The target is a HicA-family addiction module toxin from Chloroflexota, possibly a single domain of the protein.

Target sequence: MTQKMPSLKPSEIIRALEKAGYRVVRHTGSHAILWKEGITRPIPVPVHPGELKRDLLSKIFKEAGFTEDQFLLFL

The site spans strand residues Arg23, Val25, Arg26, His31, Ile33, Trp35 and Pro44, together with loop residues Thr28 and Glu37 through Pro42. The binder is an antibody Fv.

Starting design: VH: EVQLVESGGGLIQPGGSLRLSCAASGFTFSDKSMSWVRQAPGKGLEWVSVINTGGKTYYADSVKGRFTISRDNSKNTLYLQMSSLRAEDTAVYYCARLSPADDSYWGQGTMVTVSS VL: DIQMTQSPFTLSASVGDRVTITCRASQSEFGLFNWYQQKPGKAPKLLIYATDNLASGVPSRFSGSESGTDFTLTISSLQPEDFATYYCQQFNYLPYTFGQGTKVEIK

Predicted structure:
Amino acid sequence: MTQKMPSLKPSEIIRALEKAGYRVVRHTGSHAILWKEGITRPIPVPVHPGELKRDLLSKIFKEAGFTEDQFLLFL
Amino acid sequence: EVQLVESGGGLIQPGGSLRLSCAASGFTFSDKSMSWVRQAPGKGLEWVSVINTGGKTYYADSVKGRFTISRDNSKNTLYLQMSSLRAEDTAVYYCARLSPADDSYWGQGTMVTVSS
Amino acid sequence: DIQMTQSPFTLSASVGDRVTITCRASQSEFGLFNWYQQKPGKAPKLLIYATDNLASGVPSRFSGSESGTDFTLTISSLQPEDFATYYCQQFNYLPYTFGQGTKVEIK
């Protein structure tokens, strides 16, 4: 059975992306902008005191090129 | 003390081939994307190519199909194989480590002249 | 591809002048823009990264800013060592294109 995607805070998502080789290169008020060497597009992560909605979380890890199994390993 | 040292430039006739090398030191080479940037005499900077840490390559349209970027992580060396050279490829070629952060570095360049 | 239009191409100025150079991007979604200084016969040197962050060792008279799709390098009081050519570069999307350059000359 595939493990369900957990709800995560922005800081947890950023940490997972950092383990995947991304780094925060800019803050734009409400977003942290993550960049990885040689990527085609940066990843904006909303920064707020709550957990991200699951739909947005799925979009973020898909944009970063994770499969669900890969993303769970970075947690 | 990041250092990037290009070599292999010279005079070549149109249609010829040339391979540039860039010896890297002072950082973990395998962890960084590496780029070539060129500058024709008296002209601006032109991004040429990048190779990422996974070996994926990207090229400017002006060189696509004629130039091949590659890397040898065991030798900390970046390469640019140039073929079907044209007069408009005449430039100083810089090896560079480029990012949107405070860690961009450039070599001093190697001159390639394509002339009859 | 992001289109980068840098202006002016050439600028004549005196020591002490305030100098402004503009790079206009077709898209500015993430603000990942660098500014470089280049002197004749030398490699480019990083001045500003991610639009408005001063690189280590660069004098505070240099600053970067943005308004919409316009990205600006400002030199608040031009010094003799600042006569050089300046380039912007974007990192929002591959290819990571440069502006055409602005040569700052002695008036």
């Amino acid at each position: 059975m595939t493990q369900k995607m957990p709800s995560l805070k922005p800081s947890e998502i950023i940490r997972a992306l950092e383990k995947a080789g991304y780094r925060v290169v800019r803050h734009t008020g409400s977003h942290a902008i993550l960049w990885k060497e040689g990527i085609t597009r940066p990843i904006p992560v909303p920064v707020h005191p709550g957990e991200l909605k699951r739909d947005l979380l799925s979009k973020i890890f898909k944009e970063a090129g994770f499969t669900e199994d890969q993303f769970l390993l970075f947690l | 003390e990041v250092q990037l040292v290009e070599s292999g430039g010279g005079l070549i006739q149109p249609g010829g081939s040339l391979r540039l090398s860039c010896a890297a030191s002072g950082f973990t080479f395998s962890d960084k994307s590496m780029s070539w940037v060129r500058q024709a005499p008296g002209k601006g900077l032109e991004w040429v190519s990048v190779i990422n840490t996974g070996g994926k390559t990207y090229y400017a349209d002006s060189v696509k199909g004629r130039f091949t970027i590659s890397r040898d992580n065991s030798k900390n060396t970046l390469y640019l194989q140039m073929s079907s050279l044209r007069a408009e490829d005449t430039a100083v070629y810089y090896c560079a480590r480029l990012s949107p952060a405070d860690d961009s570095y450039w070599g001093q360049g190697t001159m390639v002249t394509v002339s009859s | 591809d992001i289109q980068m239009t840098q202006s002016p191409f050439t600028l004549s100025a005196s020591v002490g002048d305030r100098v402004t150079i503009t790079c206009r991007a077709s898209q500015s979604e993430f603000g990942l823009f660098n500014w470089y200084q280049q002197k004749p016969g030398k490699a480019p040197k990083l001045l500003i990264y991610a639009t408005d962050n001063l690189a280590s060792g660069v004098p505070s008279r240099f600053s970067g800013s943005e308004s919409g799709t316009d990205f600006t390098l400002t030199i608040s009081s031009l010094q003799p060592e600042d006569f050089a050519t300046y380039y912007c570069q974007q990192f929002n999307y591959l290819p990571y294109t440069f502006g055409q350059g602005t040569k700052v000359e002695i008036k």

H: and L: mark the binder's heavy and light chains, each numbered sequentially; unprefixed residues belong to the target. Every binding outcome here is computed from a predicted structure, and neither is measured. Each round mutates the running best, initially the starting design, and its mutations are carried forward only if they improve on it.

## Round 1

Q: In what direction, if any, would phenylalanine in place of H:Pro100, with glutamine in place of L:Tyr93, move predicted binding?

A: Downward. In CDR-H3, the phenylalanine keeps proline's contacts with Val25 and Trp35 and adds Pro42, but the glutamine in CDR-L3 gives up tyrosine's packing against Arg41. The pose shifts, and H:Ser99 loses its hydrogen bond to Arg23. Either mutation could be responsible.

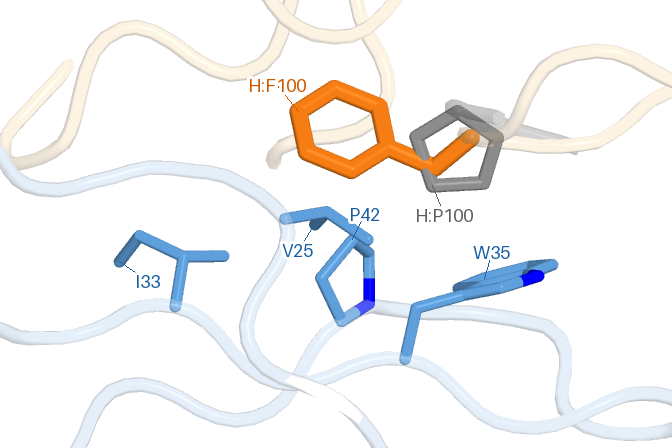
Phenylalanine in place of H:Pro100 near Val25, Trp35 and Pro42, old binder overlaid on the new pose, with the old side chain gray, the new orange and target residues blue. These views use one predicted model apiece and draw its polar contacts as dashes; a bond that most other predictions lack is treated as absent in the text.

## Round 2

Q: Does tyrosine in place of H:Ser33, with asparagine in place of H:Ser99, strengthen or weaken the modelled complex?

A: It weakens it. The CDR-H1 tyrosine adds Trp35 to serine's contact with Glu37. The asparagine, however, only grazes Arg23 and Trp35, where serine hydrogen-bonded and packed, respectively. H:Asp103 also loses its salt bridge to Arg23, so lost polar contacts may outweigh the added packing.

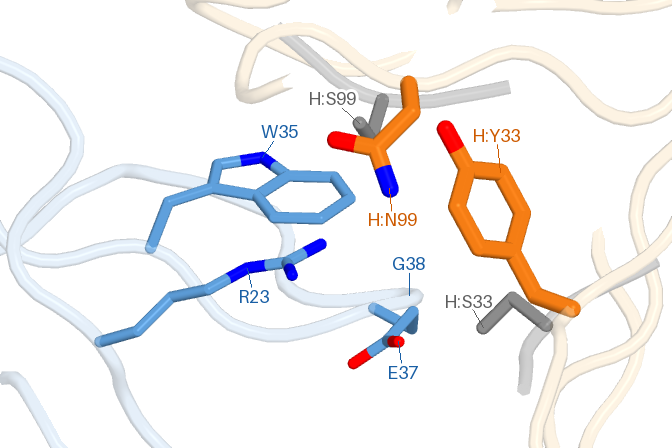
Tyrosine in place of H:Ser33 and asparagine in place of H:Ser99, with Arg23, Trp35 and Glu37.

## Round 3

Q: Predict the direction in which phenylalanine in place of H:Tyr58, with arginine in place of L:Leu32, shifts affinity.

A: Downward; predicted affinity drops sharply, and no reliable pose emerges. The CDR-H2 tyrosine only brushes Gly38, whereas the CDR-L1 leucine nestles against Val25, Arg26, Ile33, Trp35 and Pro42. A positive charge on this largely nonpolar patch is the likelier culprit, though untested alone.

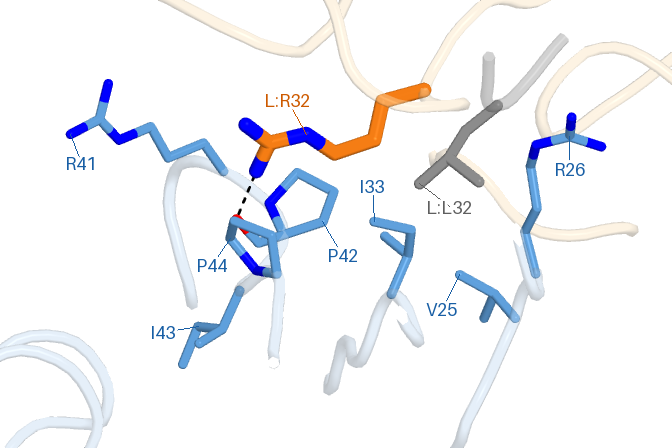
Arginine in place of L:Leu32, with Val25, Arg26, Ile33 and Pro42.

## Round 4

Q: Would you expect isoleucine in place of L:Phe30, with aspartate in place of L:Gly31, to loosen the binder's hold?

A: Yes, the predicted hold loosens. Phenylalanine lies against Ile33, Arg41, Pro42 and Pro44, while isoleucine finds no lasting contact. The aspartate meets Thr28 and takes over a backbone hydrogen bond to Arg26, but L:Glu29 loses its salt bridge to Arg41. The exchange apparently costs more than it returns.

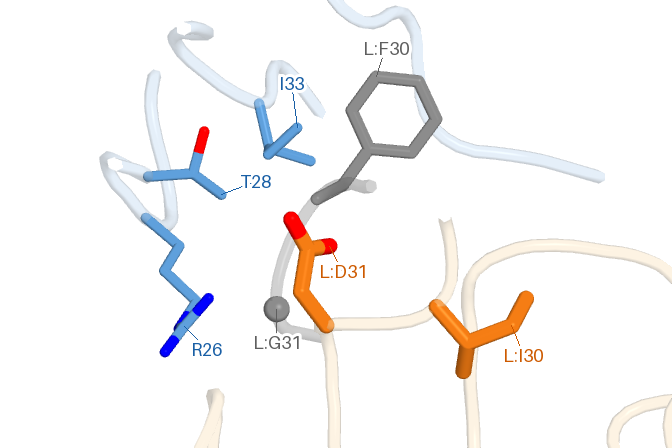
Isoleucine in place of L:Phe30 and aspartate in place of L:Gly31 near Arg26, Thr28 and Ile33, old binder overlaid on the new pose.

## Round 5

Q: Which way, if any, would glycine in place of H:Pro100, with phenylalanine in place of L:Leu32, move predicted binding?

A: Far downward, with no trustworthy pose. Both original residues rest on Val25 and Trp35. Glycine removes proline's ring and rigidity, while phenylalanine may be too bulky for leucine's spot; their effects cannot be separated.

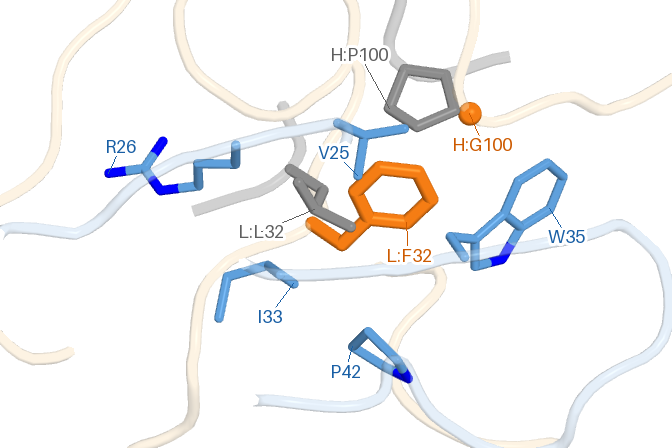
Glycine in place of H:Pro100 and phenylalanine in place of L:Leu32, with Val25, Ile33 and Trp35.

## Round 6

Q: Does leucine in place of H:Ala101 strengthen or weaken the modelled complex?

A: It does neither. Alanine hardly reaches Arg23, whereas leucine settles against Val25 and Trp35. Meanwhile, H:Ser99 loses its hydrogen bond to Arg23, and H:Asp103 approaches the similarly charged Glu37. Gains and losses seem to cancel, and alanine stays.

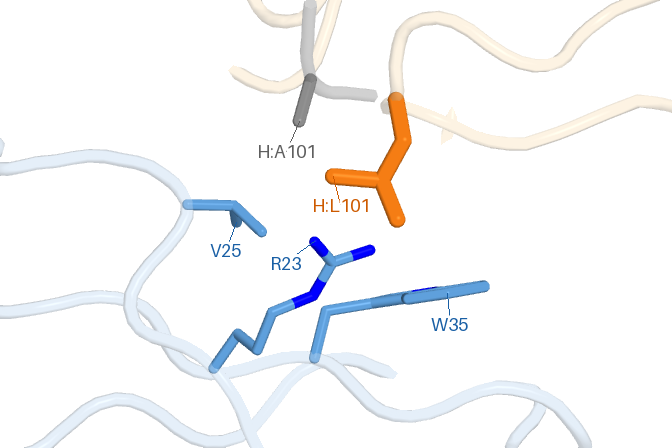
Leucine in place of H:Ala101, with Arg23, Val25 and Trp35.

## Round 7

Q: Predict how methionine in place of L:Gly31, with isoleucine in place of L:Tyr93, shifts affinity.

A: Upward; affinity likely rises, and both mutations join the running best. Methionine, like glycine, only skims Arg26, while isoleucine trades tyrosine's Arg41 contact for nonpolar Ile39. L:Asp52 gains a salt bridge to Arg26 and L:Gln27 a hydrogen bond to Arg41, although L:Phe30 loses contact with both arginines. The benefit may be partly indirect, and neither mutation can claim it alone.

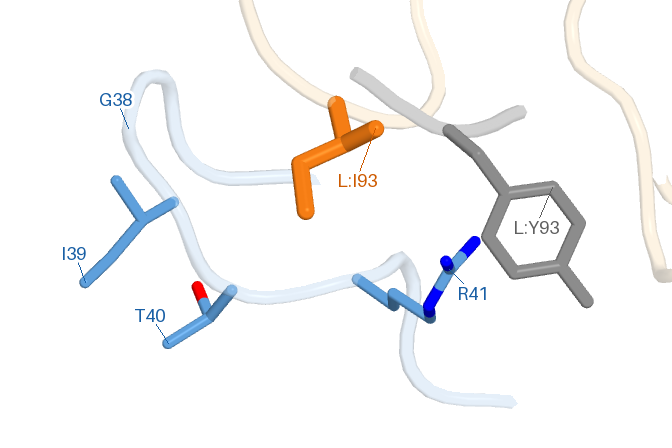
Isoleucine in place of L:Tyr93, with Ile39 and Arg41.

## Round 8

Q: Would you expect histidine in place of H:Ser33, with tyrosine in place of L:Phe30, to loosen the hold?

A: Yes, it is predicted to loosen. Histidine exchanges serine's hydrogen bond to Glu37 for packing on Trp35, Glu37 and Gly38. Tyrosine keeps Pro44, adds Ile33 and hydrogen-bonds to His31. Yet light-chain contacts with Gly38, Ile39 and Arg41 disappear, suggesting that local gains unsettle the wider fit.

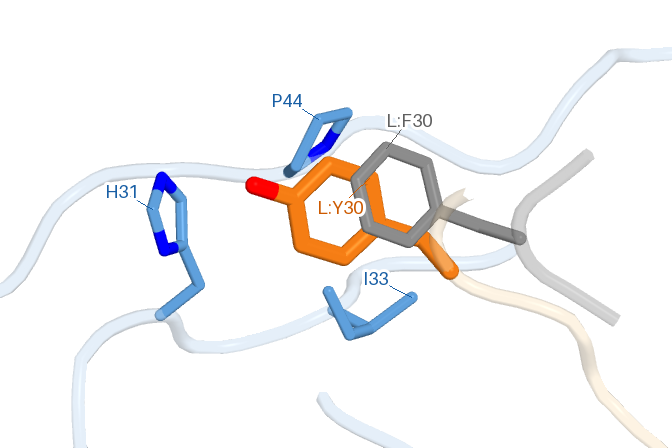
Tyrosine in place of L:Phe30, with His31, Ile33 and Pro44.

## Round 9

Q: In what direction, if any, would arginine in place of L:Tyr96 move predicted binding?

A: Upward, and the arginine is carried forward. The CDR-L3 tyrosine packs against Trp35 and Glu37 and hydrogen-bonds to the Gly38 backbone. Arginine instead bonds to the backbone of Ile39 and Thr40 and leans on Thr40. Its long reach and multiple hydrogen-bond donors plausibly suit this loop's carbonyls, even though CDR-H3 loses contacts with Arg23 and Val25.

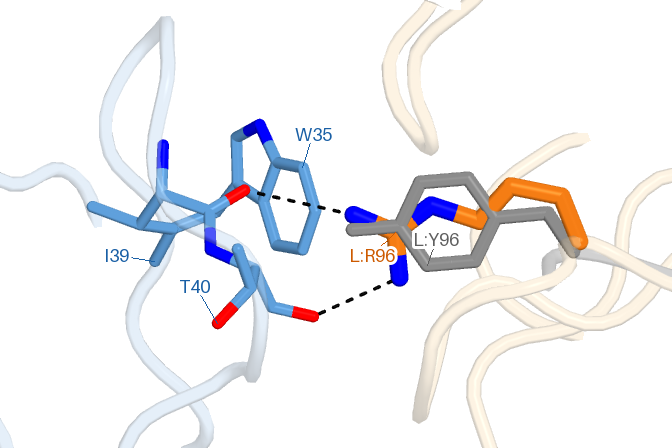
Arginine in place of L:Tyr96 near Trp35, Ile39 and Thr40, old binder overlaid on the new pose.

## Round 10

Q: Does arginine in place of L:Ala50 strengthen or weaken the modelled complex?

A: It weakens it greatly. This CDR-L2 arginine keeps alanine's contact with Val25 and adds a hydrogen bond to that residue's backbone. However, L:Leu32 loses Ile33 and L:Thr51 loses Arg26. A bulky, positive side chain beside Arg26 probably disrupts its neighbors.

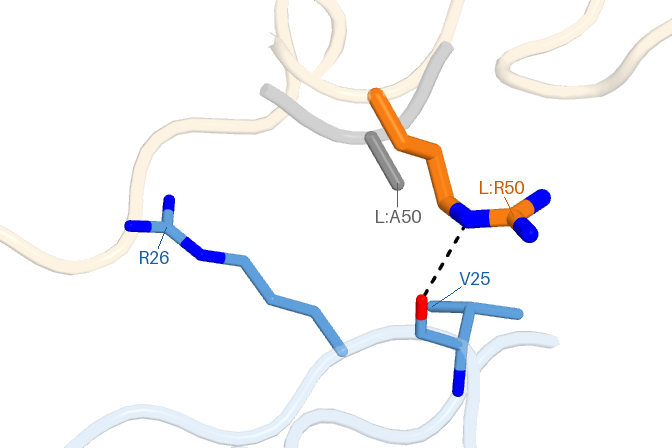
Arginine in place of L:Ala50, with Val25 and Arg26.

## Round 11

Q: Predict how aspartate in place of L:Thr51, with histidine in place of L:Asn92, shifts affinity.

A: Downward; affinity likely drops. Aspartate adds a salt bridge to threonine's packing against Arg26, and histidine hydrogen-bonds to Arg41, which asparagine scarcely meets. L:Met31 loses the backbone hydrogen bond it now makes to Arg26, but the contacts do not clearly explain the decline.

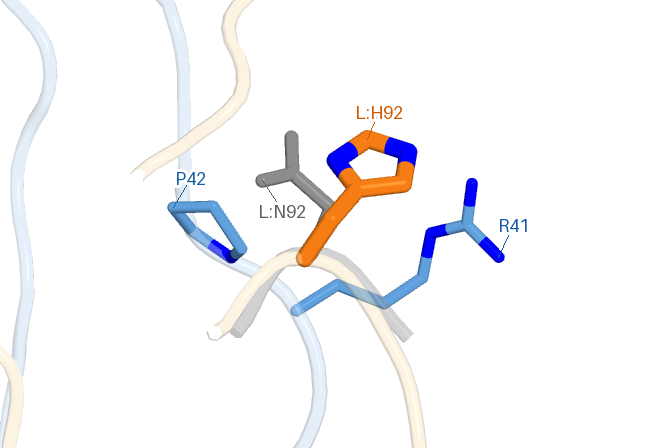
Histidine in place of L:Asn92, with Arg41 and Pro42.

## Round 12

Q: Would you expect aspartate in place of H:Tyr58 to loosen the hold?

A: No, the predicted hold is about the same. Tyrosine now rests against Thr40, and the shorter aspartate makes no consistent contact. That packing seems to contribute little, though the running best keeps its tyrosine.

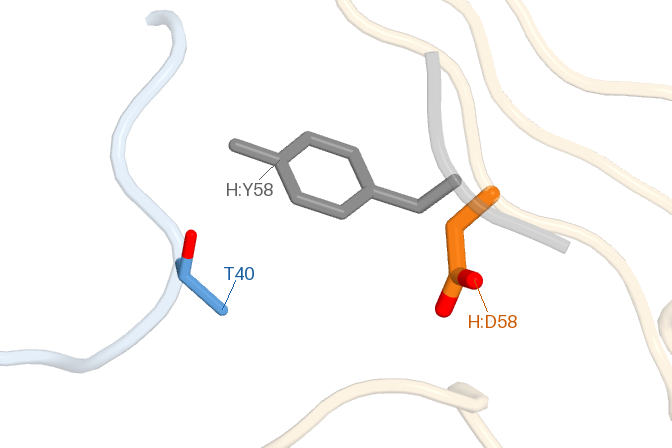
Aspartate in place of H:Tyr58, with Thr40.

## Round 13

Q: Which way, if any, would tyrosine in place of L:Leu32, with glutamine in place of L:Arg96, move predicted binding?

A: Steeply downward, without a dependable pose. Tyrosine may crowd leucine's place among Val25, Arg26, Ile33 and Pro42, while the shorter, neutral glutamine may miss arginine's bonds to Ile39 and Thr40. Either could account for the loss.

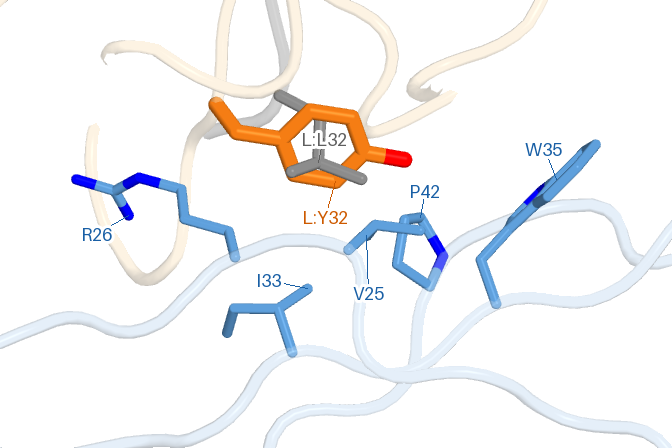
Tyrosine in place of L:Leu32, with Val25, Arg26, Ile33 and Pro42.

## Round 14

Q: Does tyrosine in place of H:Lys32, with asparagine in place of L:Phe30, strengthen or weaken the modelled complex?

A: It does neither, so the pair is not kept. Tyrosine packs against Glu37, which lysine only grazes. Asparagine preserves phenylalanine's contacts with His31, Ile33 and Pro44, suggesting that an aromatic ring is dispensable there.

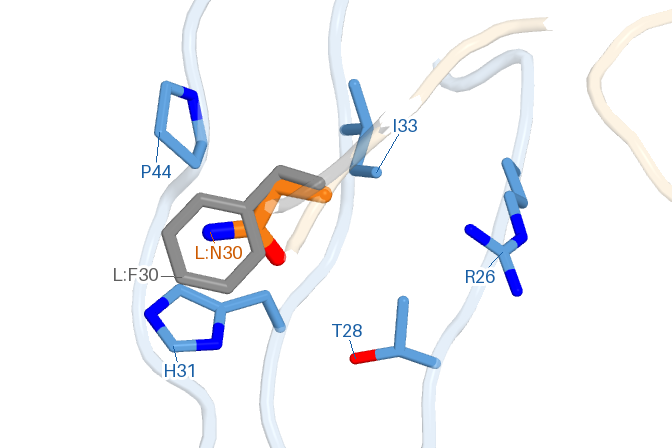
Asparagine in place of L:Phe30, with His31, Ile33 and Pro44.

## Round 15

Q: Predict how isoleucine in place of L:Leu32, with serine in place of L:Ile93, shifts affinity.

A: Downward; affinity likely falls. The new isoleucine retains Ile33 and Pro42 but loses Val25 and Arg26, perhaps because it branches closer to the backbone than leucine. Serine merely brushes Thr40, giving up the packing L:Ile93 now makes against Arg41. Both losses may matter.

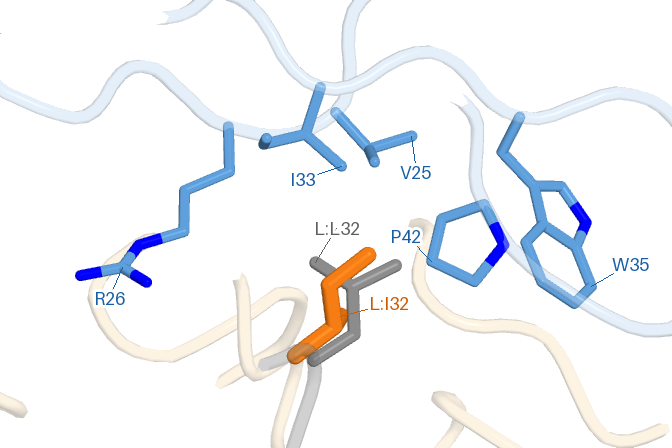
Isoleucine in place of L:Leu32, with Val25, Arg26, Ile33 and Pro42.

## Round 16

Q: Would you expect glycine in place of L:Leu32 to loosen the hold?

A: Yes, the predicted hold loosens markedly. Leucine's packing on Val25, Arg26, Ile33 and Pro42 dwindles to a faint touch on Arg26, and L:Ala50 and L:Thr51 lose their contacts too. L:Met31 reaches Val25 and Pro42 without rescuing the result. This lone mutation points to leucine as an anchor.

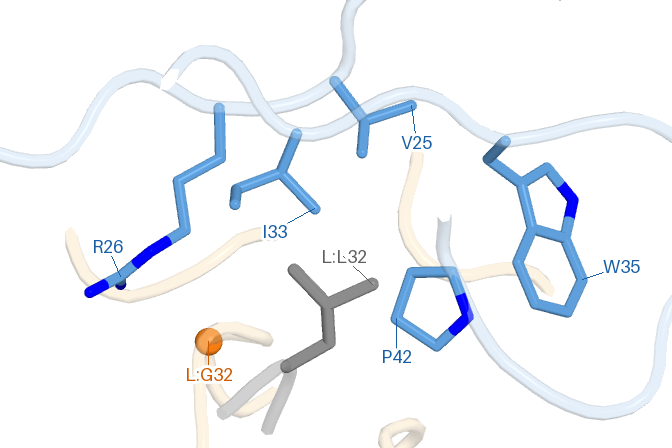
Glycine in place of L:Leu32, with Val25, Arg26, Ile33 and Pro42.

## Round 17

Q: In what direction, if any, would aspartate in place of H:Ser33, with asparagine in place of L:Phe30, move predicted binding?

A: Upward, and both mutations are carried forward. Aspartate keeps serine's backbone hydrogen bond to Glu37 and, despite their like charges, packs against it; it also bonds to the Gly38 backbone. Asparagine again preserves the contacts with His31, Ile33 and Pro44. Round 14 hints that aspartate supplies the gain, but neither mutation is tested alone.

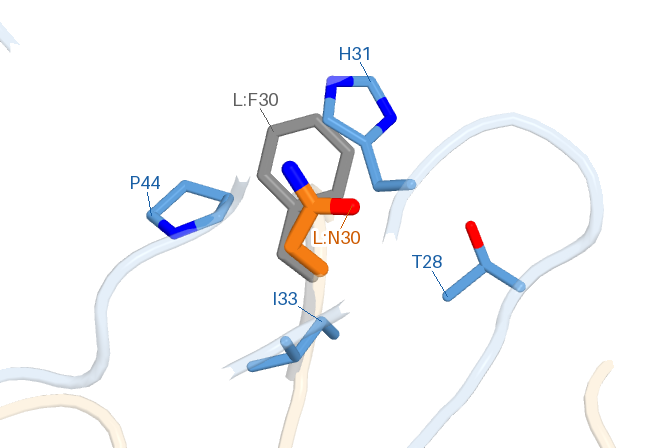
Asparagine in place of L:Phe30, with Thr28, His31, Ile33 and Pro44.

## Round 18

Q: Does glutamine in place of H:Asp33, with isoleucine in place of H:Pro100, strengthen or weaken the modelled complex?

A: It weakens it severely. Glutamine retains only the backbone hydrogen bond to Glu37, while H:Asn52 loses Gly38 and H:Lys32 loses Glu37. Isoleucine adds Val25 to proline's Trp35 contact. A poorer grip on the target loop may be responsible, as may the loss of proline's rigidity.

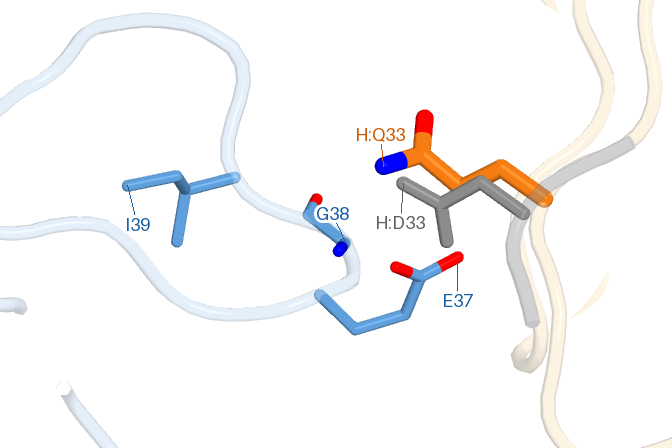
Glutamine in place of H:Asp33, with Glu37, Gly38 and Ile39.

## What the predictions favor

The best design comes from round 17 and carries H:Asp33, L:Asn30, L:Met31, L:Ile93 and L:Arg96. It is predicted to bind far better than the starting design, with a confidently modelled interface.

Final design: VH: EVQLVESGGGLIQPGGSLRLSCAASGFTFSDKDMSWVRQAPGKGLEWVSVINTGGKTYYADSVKGRFTISRDNSKNTLYLQMSSLRAEDTAVYYCARLSPADDSYWGQGTMVTVSS VL: DIQMTQSPFTLSASVGDRVTITCRASQSENMLFNWYQQKPGKAPKLLIYATDNLASGVPSRFSGSESGTDFTLTISSLQPEDFATYYCQQFNILPRTFGQGTKVEIK

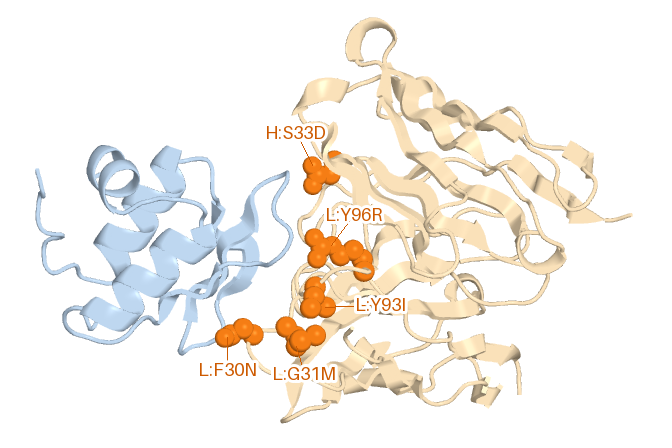
The final complex, with the target pale blue, the binder pale orange and side chains that differ from the start as orange spheres.

On the target's strands, the predictions favor closely fitting nonpolar side chains: L:Leu32 against Val25 and Ile33, small L:Ala50 beside Val25, and H:Pro100 and L:Phe91 against Trp35. L:Asp52 and framework residue L:Glu66 supply negative charge for Arg26.

Along the loop from Glu37 to Thr40, they favor hydrogen bonds to the backbone, made by L:Arg96, H:Asn52 and a short polar residue such as H:Asp33. There is more latitude at H:Tyr58, H:Ala101 and L:Asn30.

They argue against replacing L:Leu32 or putting arginine in place of L:Ala50. Replacing H:Pro100 and putting larger residues in place of H:Asp33 also look unfavorable, though both are tested only alongside other mutations. An added contact is best judged by what its neighbors keep or lose.